Engineer: The target is the endodeoxyribonuclease RusA: MGFKTYKYRLPFKPDTVNSHWIITSRGKALSKEGKQFRKDVQNYIKLYKIYRFVGEIKVRIKLFFKDKRKRDVDNYLKGILDSFNGILWNDDSQIYCLQVTKELSKDNFFEIEIEGTE

The starting binder is a nanobody: QVQLQESGGGLVQAGGSLRLSCAASGSISSDFALGWYRQAPGKQRELVAVIRRGETHYADSVKGRFTISRDNAKNTVYLQMDSLRPEDTAVYYCNAADHSEDPSQYWGQGTQVTVSS

Modelled complex:
Amino acid sequence: MGFKTYKYRLPFKPDTVNSHWIITSRGKALSKEGKQFRKDVQNYIKLYKIYRFVGEIKVRIKLFFKDKRKRDVDNYLKGILDSFNGILWNDDSQIYCLQVTKELSKDNFFEIEIEGTE
Amino acid sequence: QVQLQESGGGLVQAGGSLRLSCAASGSISSDFALGWYRQAPGKQRELVAVIRRGETHYADSVKGRFTISRDNAKNTVYLQMDSLRPEDTAVYYCNAADHSEDPSQYWGQGTQVTVSS
Repeated sequence: MGFKTYKYRLPFKPDTVNSHWIITSRGKALSKEGKQFRKDVQNYIKLYKIYRFVGEIKVRIKLFFKDKRKRDVDNYLKGILDSFNGILWNDDSQIYCLQVTKELSKDNFFEIEIEGTE
Repeated sequence: QVQLQESGGGLVQAGGSLRLSCAASGSISSDFALGWYRQAPGKQRELVAVIRRGETHYADSVKGRFTISRDNAKNTVYLQMDSLRPEDTAVYYCNAADHSEDPSQYWGQGTQVTVSS
């Protein structure tokens, strides 16, 4: 059994759902901030050799914040997953396990680790 | 331990050029991603340009105008900024990030770039 694990660190402040999307007359759409976050994340990840998983995966997300403000970790999931859908995997339904943690650090950033078997 | 020091910022007229330098002290392997980010007042810090092992990527807003390069012998990363516009006004930060198992990320203190019309 071959396990493949890739870990990426993204030097961007994680987007919340409310900062990543806006409500329009036609429904939910990417905000200006959300478009920028997705572009930055997608351009940055291309610096690494990217492997796109086609099977079931486990995803671990670590959120790093400069301060101890009260934050709901689930508010930061959708923007991150949106940024990697079609890049590191084909569809979010491939994720059979998703872990999210938050930590205090000197800077705002996040890490994503993907593991799967072929 | 890595320390990053930016230089080369300043005031320039629209259409002008500046070259930013970021000198790294300490050990930086070829696996580090080096990059330039910027933050205008009231905005999120955004990616400008990044380089790792000779691969480069640019924000759409600067593509064709800015060039990132790395001098491994001098342990320095550069950002050549041409055809500057008022919207390029920001504090520019250097970043060095390693994607090893032990997270290592370093930021400079920033250098101000101001583009007048």

Where do they meet?

Analyst: The site combines a helical face of the target, including Asn43, Tyr44, Lys46 and Leu47, with neighbouring Tyr48, the stretch from Lys7 to Phe12, and Phe109. The binder's CDR2 lies against the helix, CDR3 reaches the target around Arg9, and framework residues cover target Pro11 and Phe12. Numbering is sequential along each chain, with no antibody scheme. All structures and outcomes here are computed predictions about the interface, not measurements.

Engineer: Binder His99, in CDR3, hydrogen-bonds to the target's Lys7 backbone and rests on Tyr48. Where does H99K land relative to the start?

Analyst: Far below it in the predictions, with no reliable pose. A flexible, charged lysine may be a poor substitute for a compact polar ring.

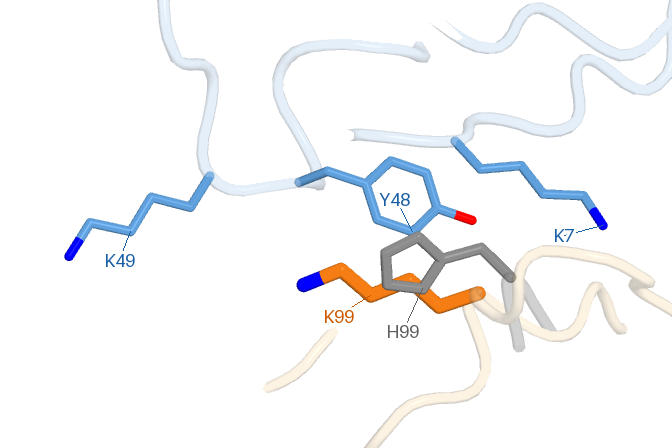
H99K overlaid on the earlier pose, with the old side chain gray, the new one orange, and target Lys7, Tyr48 and Lys49 blue. Throughout, dashed lines are the polar contacts of just the one model drawn; the description keeps to bonds found in a majority of the models.

Engineer: Binder Ser104 grazes target Arg9, and binder Gln105 lies against target Pro11. Is S104E with Q105W an improvement or a regression?

Analyst: A predicted regression. The candidate's placement is uncertain, and neither replacement can be blamed separately.

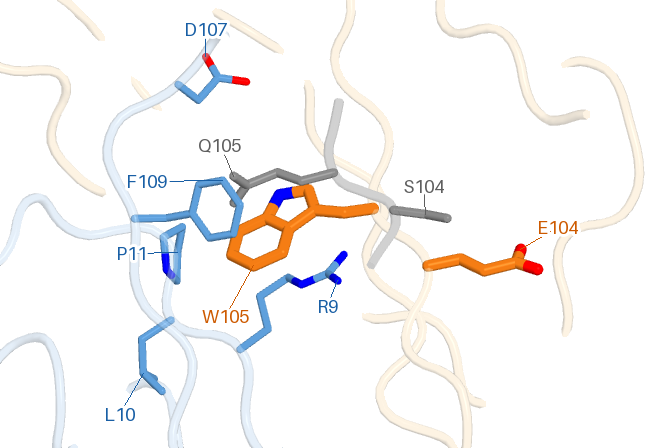
S104E and Q105W with target Arg9, Pro11 and Phe109.

Engineer: Binder Pro103 sits against target Arg9 and Glu111. If P103D were the only difference, would binding remain the same?

Analyst: No, it is expected to fall sharply, and no convincing pose emerges. Proline may hold CDR3 in shape, while aspartate could repel target Glu111.

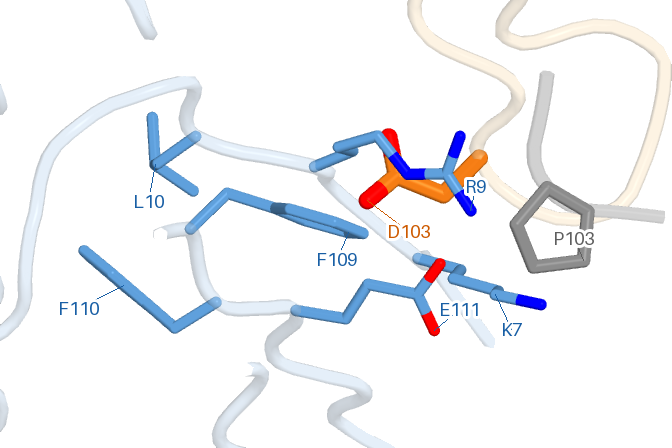
P103D overlaid on the earlier pose, near target Arg9 and Glu111.

Engineer: Binder Arg52 contacts target Leu47 and Tyr48, while binder His99 meets target Lys7 and Tyr48. What happens with R52I and H99F together?

Analyst: Predicted binding drops steeply, leaving no dependable pose. Both positions lose polar groups, which may matter, but their effects cannot be separated here.

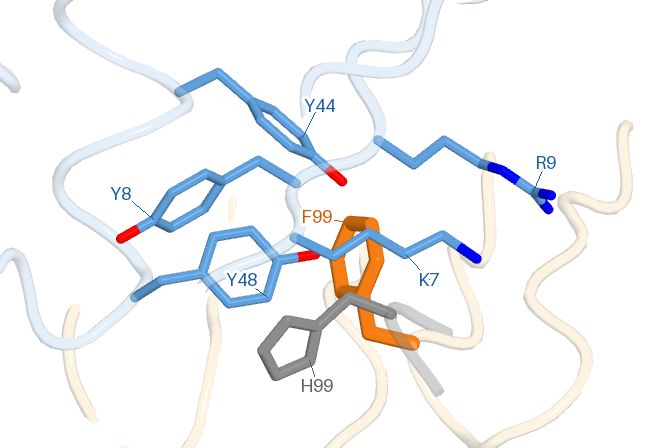
H99F overlaid on the earlier pose, near target Lys7, Arg9 and Tyr48.

Engineer: Binder Ser100 only brushes target Lys7. Is binding lost with S100V?

Analyst: Yes, modelled binding declines greatly, and the pose is unresolved. So faint a contact does not explain that; perhaps branched valine distorts the loop.

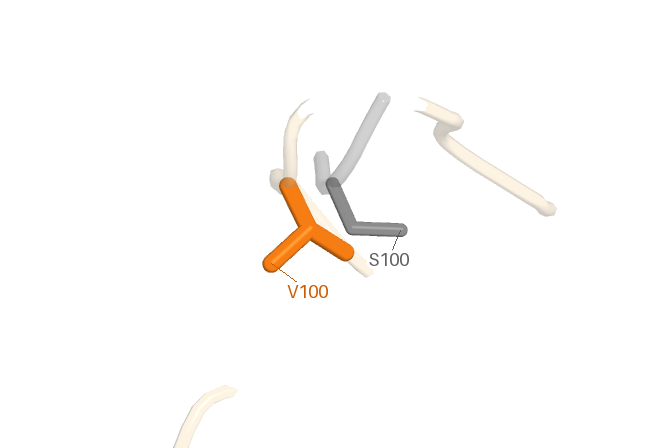
S100V overlaid on the earlier pose.

Engineer: Back to binder Ser104, at the edge of target Arg9. Does S104T make a better binder?

Analyst: No, it is predicted to be about the same. Threonine keeps the hydroxyl and the marginal contact, so the starting design remains the current lead.

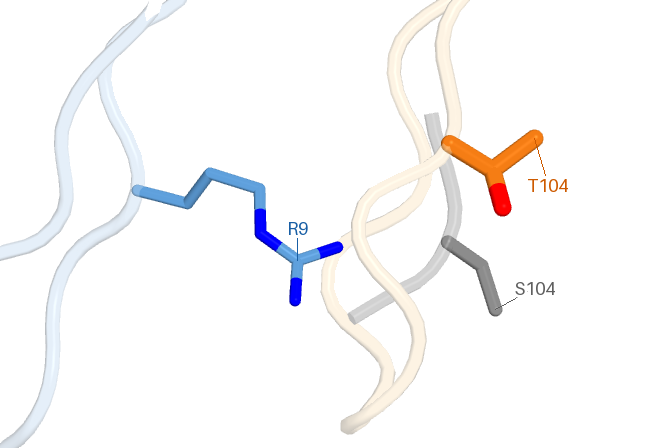
S104T beside target Arg9.

Engineer: H99G removes the binder side chain that reaches target Lys7 and Tyr48. Where does that candidate land?

Analyst: Far below the current lead, by prediction, and without a trustworthy pose. Glycine offers no side-chain bond or packing, and probably loosens the loop.

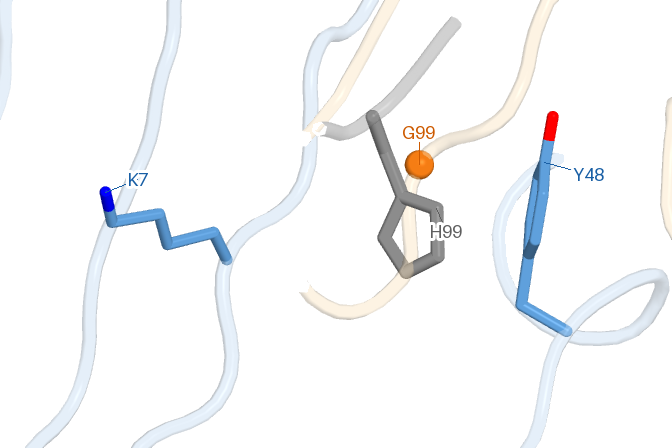
H99G with target Lys7 and Tyr48.

Engineer: H99Q replaces that same histidine, and Q105F replaces the binder glutamine on target Pro11. Together, an improvement or a regression?

Analyst: A predicted improvement, and both enter the current lead. Binder Gln99 hydrogen-bonds to the target's Arg9 backbone and contacts Arg9 and Tyr48. Binder Phe105 spreads across target Arg9, Leu10, Pro11 and Phe109. An amide plausibly suits the exposed backbone, and a ring the largely nonpolar patch, though neither earns sole credit. Elsewhere, binder Arg45 gains a salt bridge to target Asp107, while hydrogen bonds to target Asp40 and Lys46 disappear.

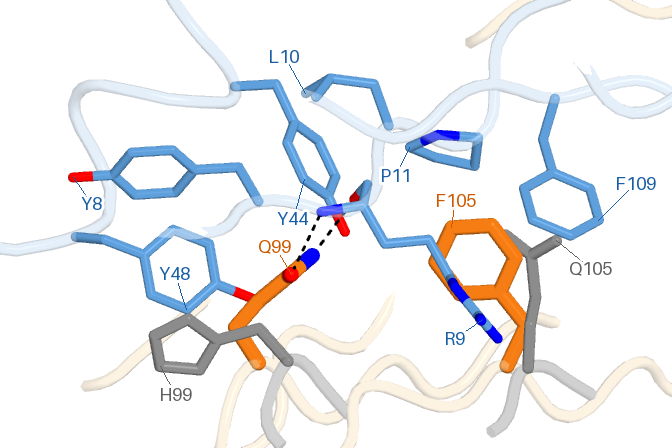
H99Q and Q105F with target Arg9, Leu10, Pro11, Tyr48 and Phe109.

Engineer: Binder Glu55, in CDR2, hardly reaches target Lys46 and Leu47. With E55R as the only difference, would binding stay the same?

Analyst: No, it is predicted to increase, making this the current lead. Binder Arg55 hydrogen-bonds to the target's Lys46 backbone and lies against Leu47, although the salt bridge to Asp107 goes. Carbonyls near a helix's end likely welcome arginine, which donates hydrogen bonds as glutamate cannot.

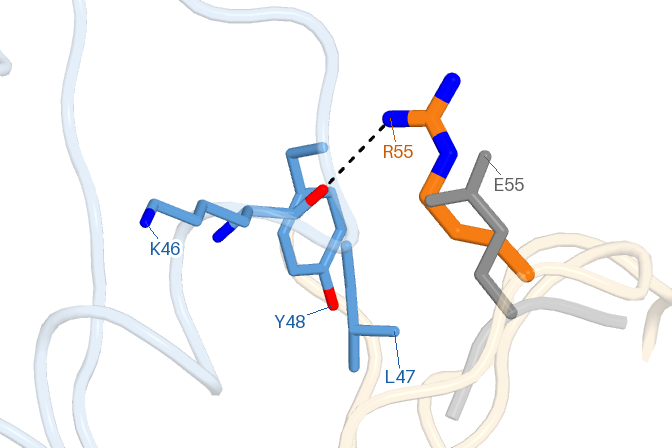
E55R with target Lys46, Leu47 and Tyr48.

Engineer: Binder Tyr58 skims target Asn43. Suppose I introduce Y58D: what happens to binding?

Analyst: It decreases in the model. Aspartate finds no lasting contact, and binder Ala33 and Tyr37 lose their packing on target Tyr44 and Phe12, respectively. The ring at 58 may support the binding face indirectly.

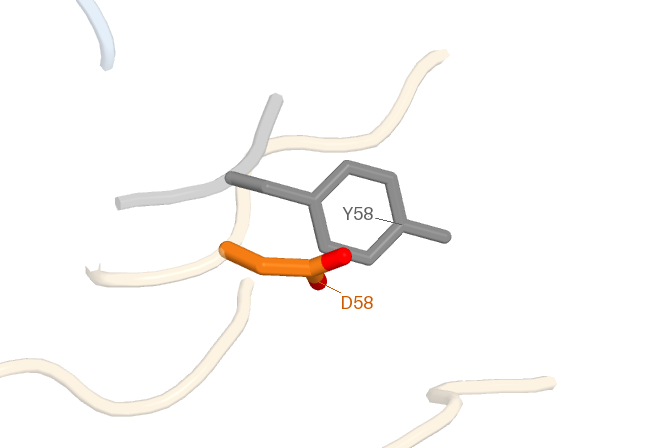
Y58D on the binder.

Engineer: In the current lead, binder Arg52 hydrogen-bonds to the target's Leu47 backbone and presses against Leu47 and Tyr48. Is binding lost with R52D?

Analyst: Yes, the predicted loss is large, with no credible pose. Aspartate is short and cannot donate that bond, which probably accounts for it.

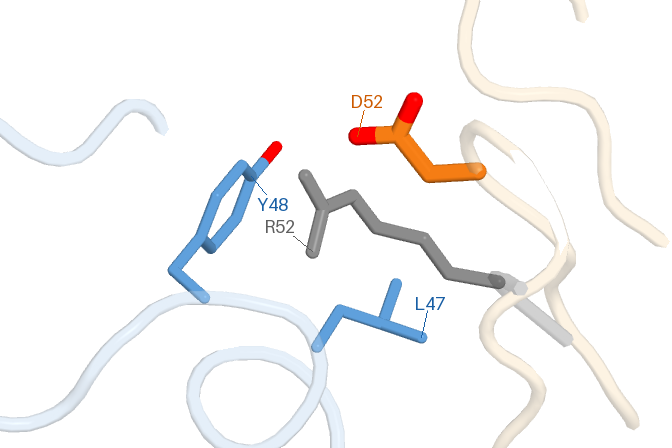
R52D with target Leu47 and Tyr48.

Engineer: Does R52M, replacing the same arginine, make a better binder?

Analyst: No, a worse one is predicted. Methionine still touches target Leu47, but loses the backbone bond and target Tyr48. A long nonpolar chain seems to do only part of arginine's job.

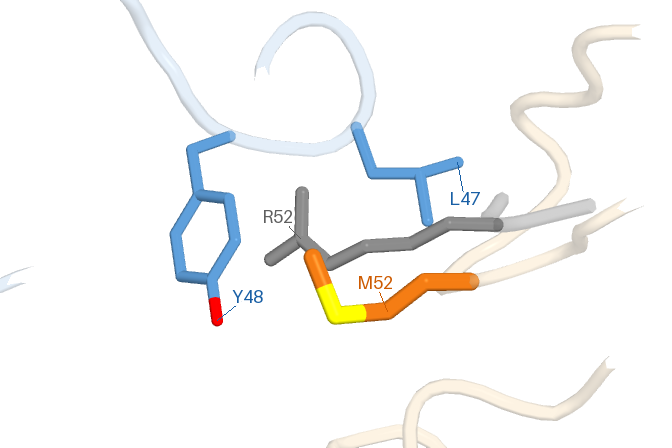
R52M with target Leu47 and Tyr48.

Engineer: And where does R52T land, at that same contact with target Leu47 and Tyr48?

Analyst: Far below the current lead in predicted binding, with its placement unclear. Threonine can donate a hydrogen bond but presumably lacks the reach.

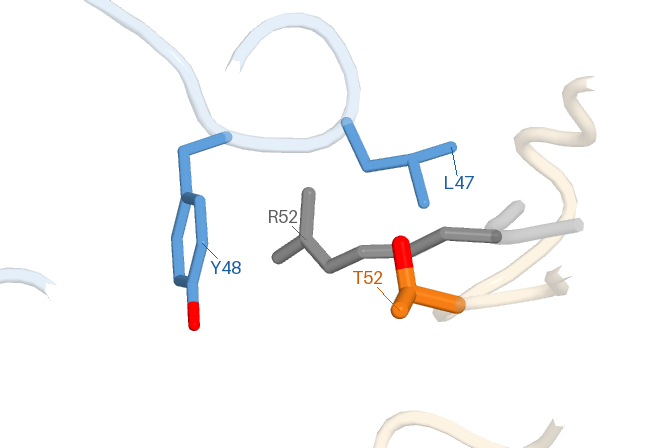
R52T with target Leu47 and Tyr48.

Engineer: Binder Gln99 bonds to the target's Arg9 backbone and touches Arg9 and Tyr48. Is Q99V an improvement or a regression?

Analyst: A large computed regression. Valine keeps target Tyr48 but loses both interactions with Arg9. Taken with lysine and glycine, this suggests the position needs an uncharged polar group that reaches the strand's backbone.

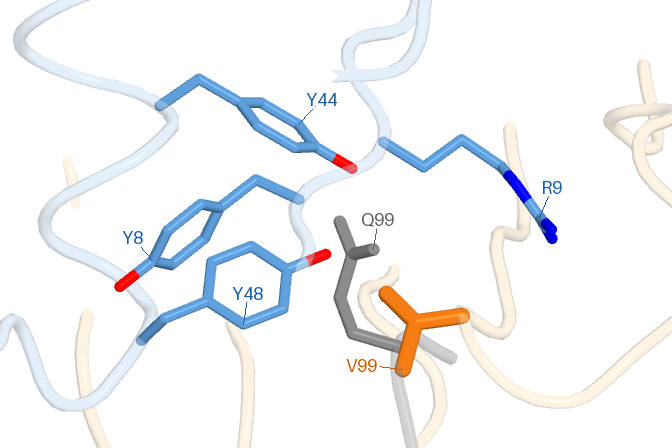
Q99V with target Tyr8, Arg9, Tyr44 and Tyr48.

Engineer: Binder Val50 rests on target Leu47, and binder Ala97 just reaches target Tyr44 and Tyr48. Would binding be unchanged with V50Y plus A97K?

Analyst: No, it is expected to decrease greatly, and the model settles on no firm pose. Either larger side chain could crowd the helical face.

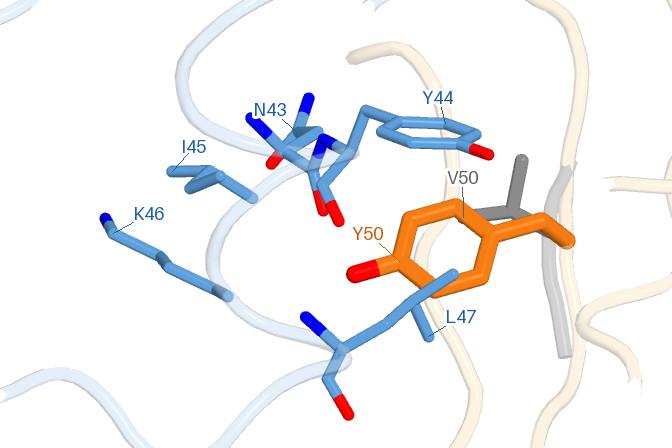
V50Y overlaid on the earlier pose, near target Asn43, Tyr44 and Leu47.

Engineer: Binder His57 lies against target Asn43, Lys46 and Leu47. What happens if I introduce H57N?

Analyst: Predicted binding increases, and the replacement joins the current lead. Binder Asn57 concentrates on target Asn43, touching it and hydrogen-bonding to its backbone, while binder Gln99 adds contact with target Tyr8. A well-placed amide appears to be worth more here than the ring's broader packing.

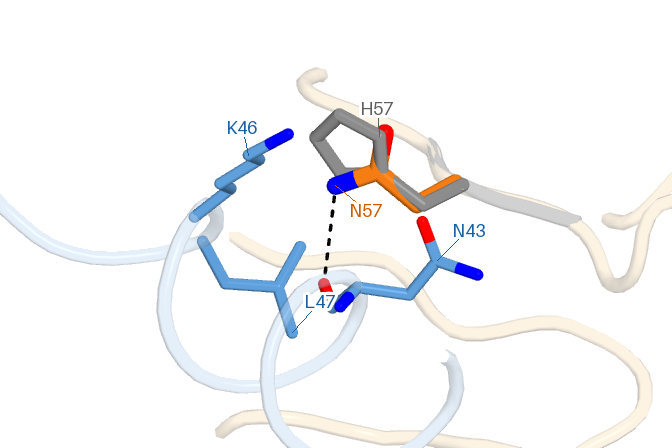
H57N with target Asn43, Lys46 and Leu47.

Engineer: Binder Ala33, in CDR1, contacts target Tyr44, and binder Ile51 grazes target Leu47. Is binding lost with A33S and I51V?

Analyst: No, it is predicted to hold about level, so neither is carried forward. Binder Ser33 hydrogen-bonds to target Tyr44 and Tyr48, and binder Val51 stays peripheral. CDR3 gains polar contacts with target Arg9, but binder Arg55 loses its backbone bond. The gains and losses may cancel.

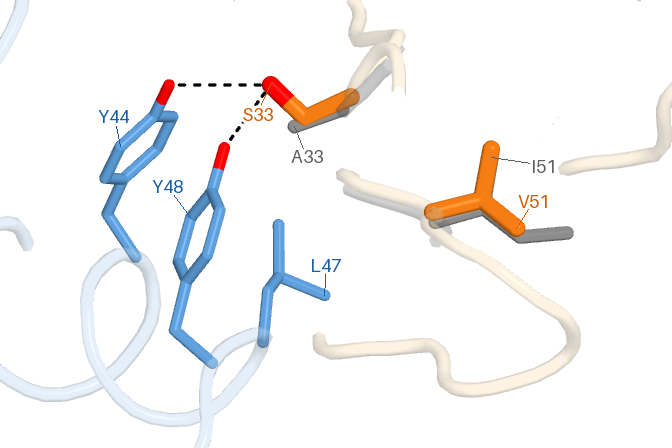
A33S and I51V with target Tyr44, Leu47 and Tyr48.

Engineer: Binder Val50 still sits on target Leu47. Does V50T make a better binder?

Analyst: No, a much worse one in the predictions. Threonine touches the same leucine, so the contacts alone do not explain it. Burying a hydroxyl against a nonpolar side chain may cost favorable interactions with water.

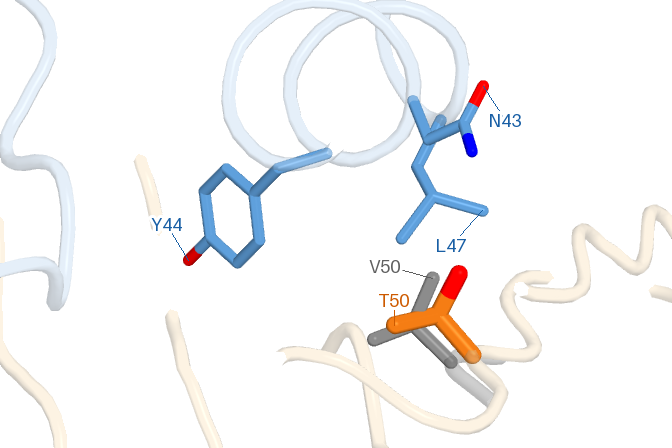
V50T with target Asn43, Tyr44 and Leu47.

Engineer: Which candidate is best overall?

Analyst: The one carrying E55R, H57N, H99Q and Q105F. Its predicted binding is far better than the start's, and its interface is modelled with confidence. Its sequence is: QVQLQESGGGLVQAGGSLRLSCAASGSISSDFALGWYRQAPGKQRELVAVIRRGRTNYADSVKGRFTISRDNAKNTVYLQMDSLRPEDTAVYYCNAADQSEDPSFYWGQGTQVTVSS

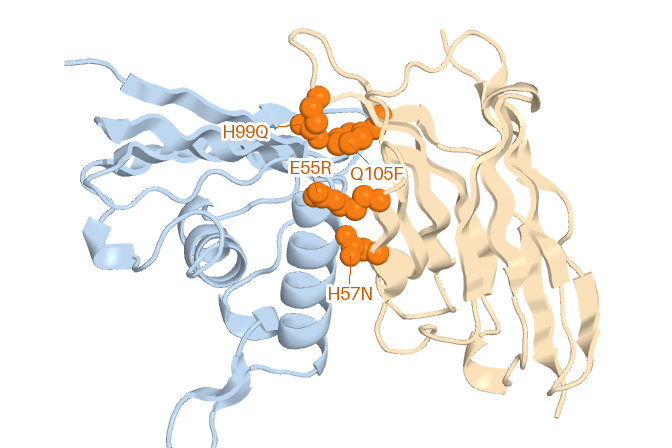
The final complex, with the target pale blue, the binder pale orange, and side chains that differ from the start as orange spheres.

Engineer: What does this target want from a binder?

Analyst: The predictions favor hydrogen bonds to the target's backbone, set around nonpolar packing. In CDR2, long donors at binder Arg52 and Arg55 reach target Leu47 and Lys46, the short amide of binder Asn57 meets target Asn43, and small, nonpolar binder Val50 covers target Leu47. In CDR3, they favor an uncharged amide at 99, bonded to target Arg9, paired with phenylalanine at 105 over target Pro11 and Phe109.

The framework adds contacts that no replacement tests: binder Tyr37 and Leu47 lie on target Phe12, and binder Asp60 forms a salt bridge with target Lys39.

On the binder, the predictions argue against shortening Arg52, making Val50 polar, placing lysine, glycine or valine at 99, putting valine at 100, or replacing Tyr58 or Pro103 with aspartate. Even residues that make little contact with the target can matter to predicted binding.